Our target is a tetrapod protein containing a tyrosine-protein phosphatase domain, and our binder is a nanobody of 126 residues.

The target sequence: MPVQSWIMIQGTLPTLHPQGPLPSTVAGFWQMVWENGCVVIVMLTSLAENGVKQCYHYWPDEGSNLYHIYEVNLVSEHIWCEDFLVRSFYLKNLQTNETRTVTQFNFLNWNDQGVPASTRSLLDFRRKVNKCYKGRSCPVIVHCRQV

The starting nanobody: QVQLQESGGGLVMTGGSLRLSCAVSGRTSGLIVMAWFRQAPGKEREFVSGMKLINGKTYSADSVKDRFTISRDKTKNTVYLQMNSLKPEDTAVYYCAAARIFIYELLYNPDGYEYWGQGTQVTVSS

The site takes in a strand of the target running from L74 to C81, the strand residues L85 and R87, and the loop residues D61, E62, G63 and E82. We number each chain sequentially, without an antibody scheme. Every structure and binding effect here is computed, not measured.

## Round 1: CDR2 and CDR3

With I54N, R100K and I103E together, predicted binding is weaker than in the running best, our starting design. Binder I54 rests against target L85, while R100 and I103 only graze the strand. The variant cannot be placed reliably, so we have no new contacts to read. Trading two greasy side chains for polar ones may cost something, but we discard all three replacements without a culprit.

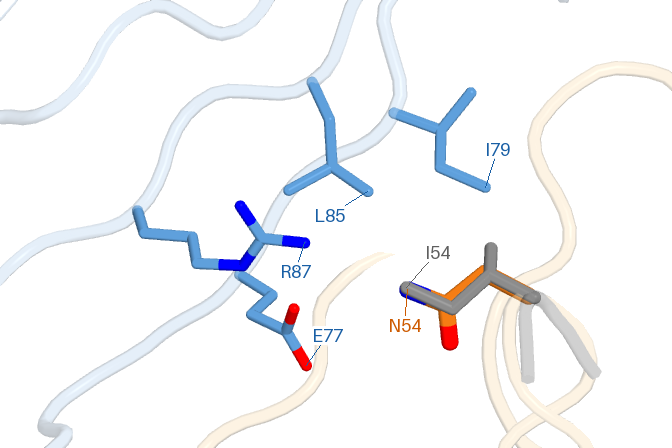
I54N near target E77, I79, L85 and R87, with the old side chain gray, the new one orange and the target's residues blue. These views use one predicted model apiece and draw its polar contacts as dashes; some don't hold up in repeat predictions, and the text doesn't count them.

## Round 2: CDR1 and CDR3

The set I32A, R100T and Y104L is likely an improvement. Binder position 32 shifts its contact from target E77 to I79. Where R100 only brushed the strand, T100 makes a backbone hydrogen bond with I79. L104 keeps the tyrosine's contact with target E62 but lets go of G63.

Elsewhere, binder Y59 gains a hydrogen bond to E62 and I103 settles against S76, while I54 leaves L85. Smaller side chains plausibly let the backbones approach. We carry all three forward.

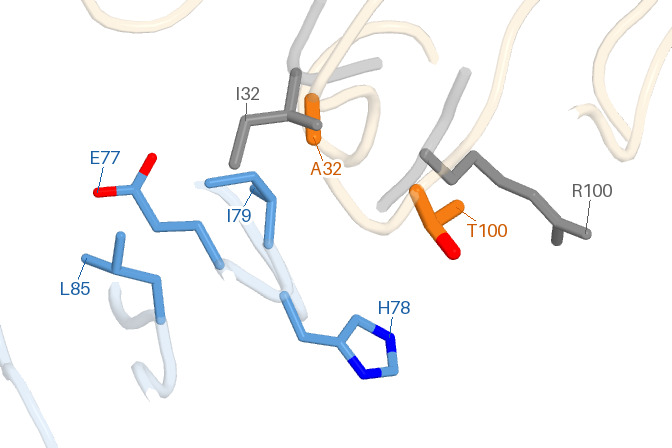
I32A and R100T, with target E77, H78, I79 and L85.

## Round 3: CDR1 and CDR2

Looking at G30F with N55K, the computed verdict is unfavorable. Binder G30 lies lightly against target I79, and N55 against D61. A lysine might seem to suit that aspartate, but the variant has no trustworthy pose. Perhaps the loop needs glycine's flexibility, though we cannot separate the replacements. Neither stays.

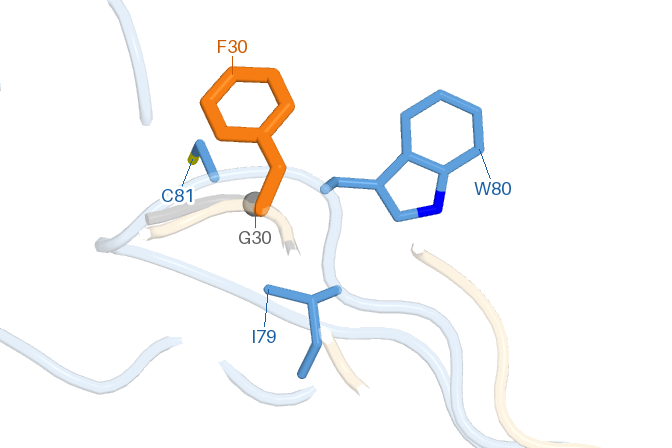
G30F, with target I79, W80 and C81.

## Round 4: Position 31

Under L31I, predicted binding is essentially unaffected. Either isomer only skims target I79, so the branching probably matters little. Binder F102 picks up contacts with E62 and L74, to no evident benefit. We keep leucine.

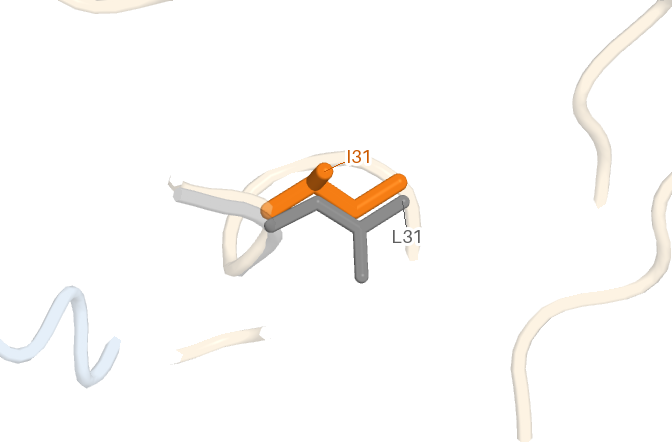
L31I, with no target residue near enough to draw.

## Round 5: Position 29

The S29A variant is expected to bind about as strongly as the running best. Binder S29 sits against target E82, whereas alanine only grazes E82 and I79. The serine hydroxyl apparently contributes little, but the running best stands.

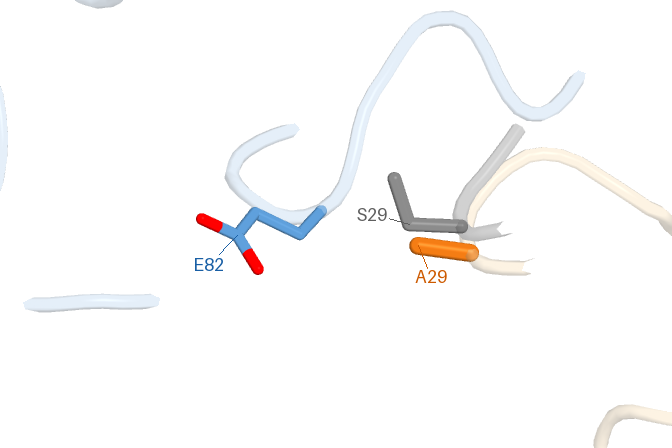
S29A beside target E82.

## Round 6: Position 59

Next, Y59F is predicted to bind less tightly than the running best. The ring still meets target E62, but without its hydroxyl it cannot donate a hydrogen bond to the carboxylate.

The effects spread. Binder K52 trades its hydrogen bond to the D61 backbone for a salt bridge with that residue, and L104 gains a backbone bond with V75, while A32 loses I79 and I103 loses S76. We infer that the hydroxyl helps seat the binder, and we keep tyrosine.

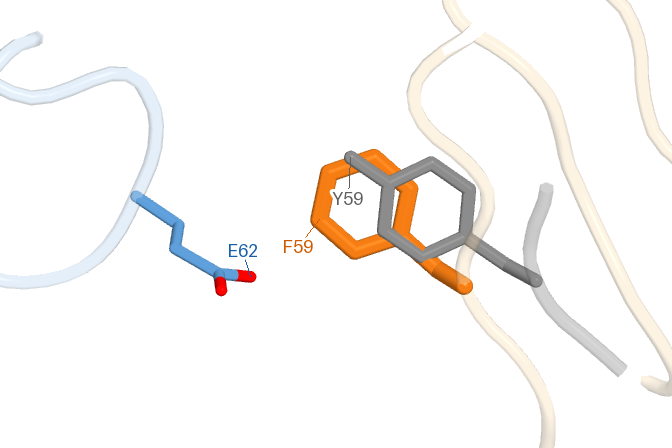
Y59F beside target E62.

## Round 7: Position 100

In the T100F variant, the modelled bond with the target is far weaker than in the running best. Binder T100 makes a backbone hydrogen bond with target I79, and with phenylalanine no dependable pose emerges. A rigid ring probably crowds this close approach, which the earlier arginine also failed to make. Threonine stays.

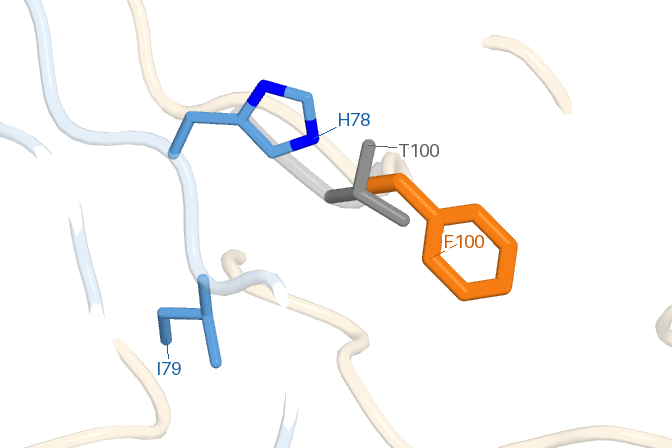
T100F, with target H78 and I79.

## Round 8: Positions 108 and 112

The pair Y108R and G112L is likely a step forward. Neither of these CDR3 positions touches the target steadily, before or after. Yet binder K57 and F102 gain contact with target E62, and I101 with S76. The loop may be shaped differently, or the added positive charge may suit an acidic site. Both replacements enter the running best.

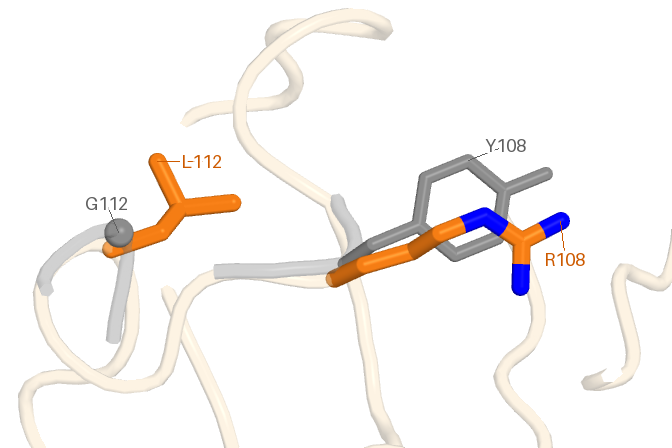
Y108R and G112L, with no target residue close enough to show.

## Round 9: All three loops

For S29I, Y59R and L104Y, the predicted verdict is unfavorable. Binder position 29 loses its hold on target E82. R59 exchanges the tyrosine's hydrogen bond and packing with E62 for a salt bridge, and Y104 touches E62 as leucine did. Binder I54 also loses contact with E77, and F102 with L74. A new charge pair evidently need not repay lost fit, and we drop the set.

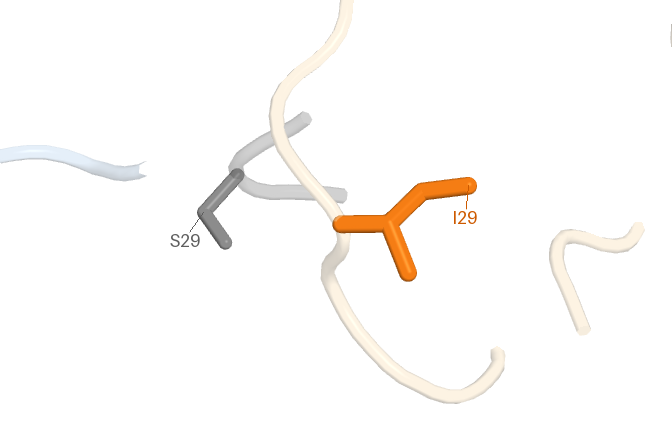
S29I, with the old binder laid onto the new pose and no target residue near enough to draw.

## Round 10: Positions 52 and 102

Under K52L and F102D, computed binding is much worse. Binder K52 bonds to the backbone of target D61 and forms a salt bridge with E77. F102 lies against E62 and L74 and makes a backbone bond with E77. The variant has no credible placement. Removing a positive charge and adding a negative one among acids is a plausible cause, as is losing the ring. We keep neither.

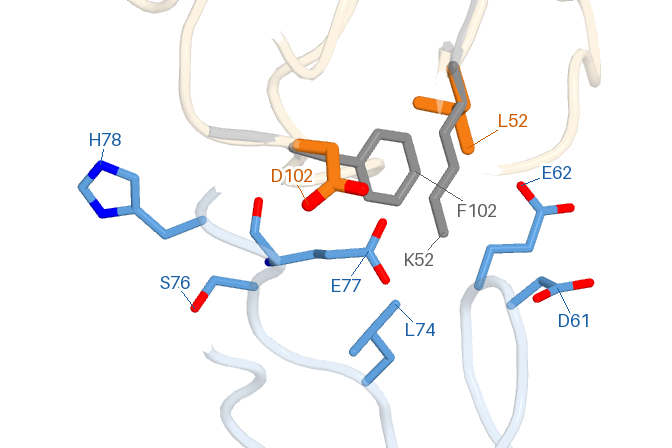
F102D and K52L laid onto the earlier design's pose, with target D61, E62, L74, S76, E77 and H78.

## Round 11: Position 31

On the current background, L31I is expected to bind about as strongly as the running best. Once more, both side chains merely brush target I79, and leucine remains.

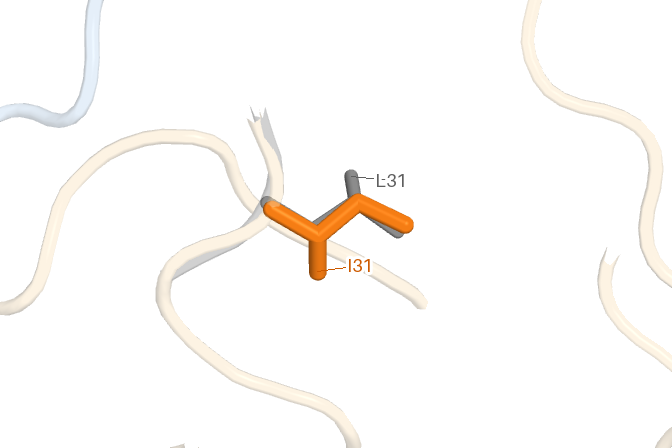
L31I, with no target residue within drawing range.

## Round 12: Position 106

The L106K variant is predicted to bind more tightly than the running best. Neither leucine nor lysine at this CDR3 position has a lasting contact with the target, so contacts do not explain the gain. Longer-range attraction to the acidic site is one possibility. We carry K106 forward.

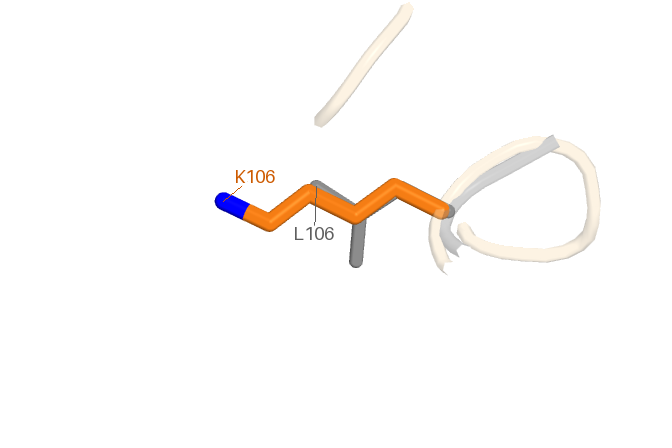
L106K, with no target residue near enough to draw.

## Round 13: CDR2 and CDR3

With I54R, I103T and L104H, the modelled bond is weaker than in the running best. Binder I54 leans on target E77. Arginine makes a salt bridge there and reaches I79 and L85, but also comes near the positive R87. T103 keeps the contact with S76, while H104 loosens on E62 and just grazes V75.

Binder I101 also loses S76, and F102 loses E62 and L74. Repulsion and a looser CDR3 could both contribute, and we set all three aside.

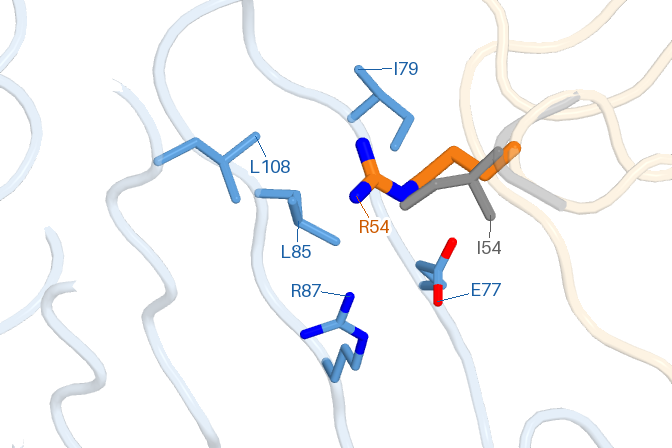
I54R, with target E77, I79, L85, R87 and L108.

## Round 14: CDR1 and CDR2

The combination S29F, I54V and K57R is likely a setback. Binder position 29 moves its contact from target E82 to C81, and the shorter V54 hardly reaches E77. R57 preserves lysine's packing and salt bridge with E62, which makes the other two the likelier suspects. None is kept.

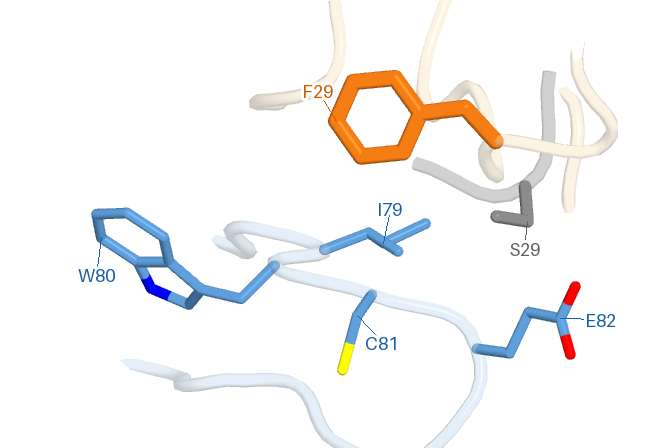
S29F, with target I79, W80, C81 and E82.

## Round 15: All three loops

For A32P, K57L and I101P, the computed verdict is strongly unfavorable. In the running best, binder A32 brushes target E77 and I79, K57 pairs with E62, and I101 lies against S76 and H78. The variant's position is too uncertain to read. Leucine cannot form a salt bridge, and prolines may distort the loops, especially beside the backbone bonds at 100 and 102. We discard all three.

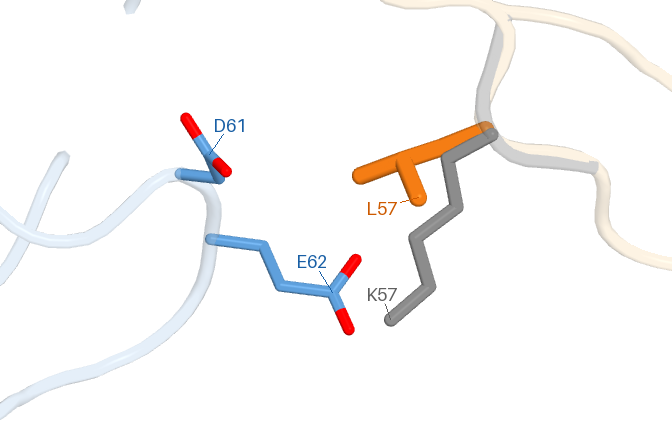
K57L laid onto the earlier design's pose, with target D61 and E62.

## Round 16: All three loops

Under S29G, K52R and I101V, predicted binding is better. Where serine rested against target E82, G29 makes a backbone hydrogen bond with it, perhaps thanks to glycine's flexibility. R52 keeps lysine's bonds to the D61 backbone and E77, and adds packing and a salt bridge with D61. Its broad guanidinium group seems suited to spanning both acids.

V101 holds H78 but releases S76. Binder N55 gains a hydrogen bond to D61, while Y59 packs less against E62 yet stays bonded. We keep all three, with the credit shared.

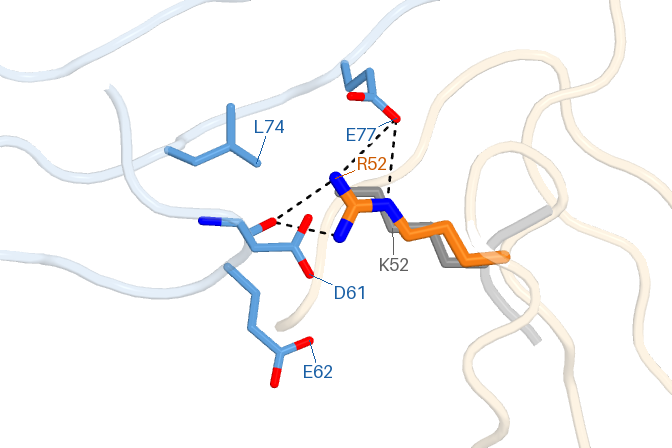
K52R, with target D61, E62, L74 and E77.

## What this target wants

That design is our overall best, with a confidently modelled interface and far better predicted binding than the start. It carries S29G, I32A, K52R, R100T, I101V, Y104L, L106K, Y108R and G112L.

Its sequence: QVQLQESGGGLVMTGGSLRLSCAVSGRTGGLAVMAWFRQAPGKEREFVSGMRLINGKTYSADSVKDRFTISRDKTKNTVYLQMNSLKPEDTAVYYCAAATVFILEKLRNPDLYEYWGQGTQVTVSS

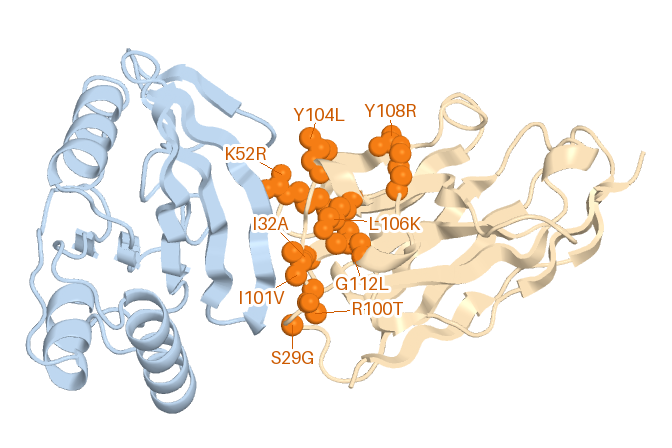
The final complex, target pale blue and binder pale orange, with side chains that differ from the start as orange spheres.

The predictions favor a binder that meets this target backbone to backbone: binder T100 with target I79, F102 with E77, and G29 with E82. Compact side chains suit 29, 32 and 100. Hydrophobic ones cover the surrounding surface, with I54 on target E77, V101 on H78, F102 on L74, I103 on S76 and L104 on E62.

They also favor positive charges and hydrogen-bond donors facing the acids: binder R52 between target D61 and E77, N55 at D61, and K57 and the Y59 hydroxyl at E62. Lysine at binder 106 helps without steady contact, as does the R108 and L112 pair.

The clearest things to avoid are a bulky ring at 100 and losing the hydroxyl at 59. Combined replacements also caution against large residues at 29 and 30, acids or prolines in the contacting part of CDR3, uncharged residues at 52 and 57, and a positive charge near target R87.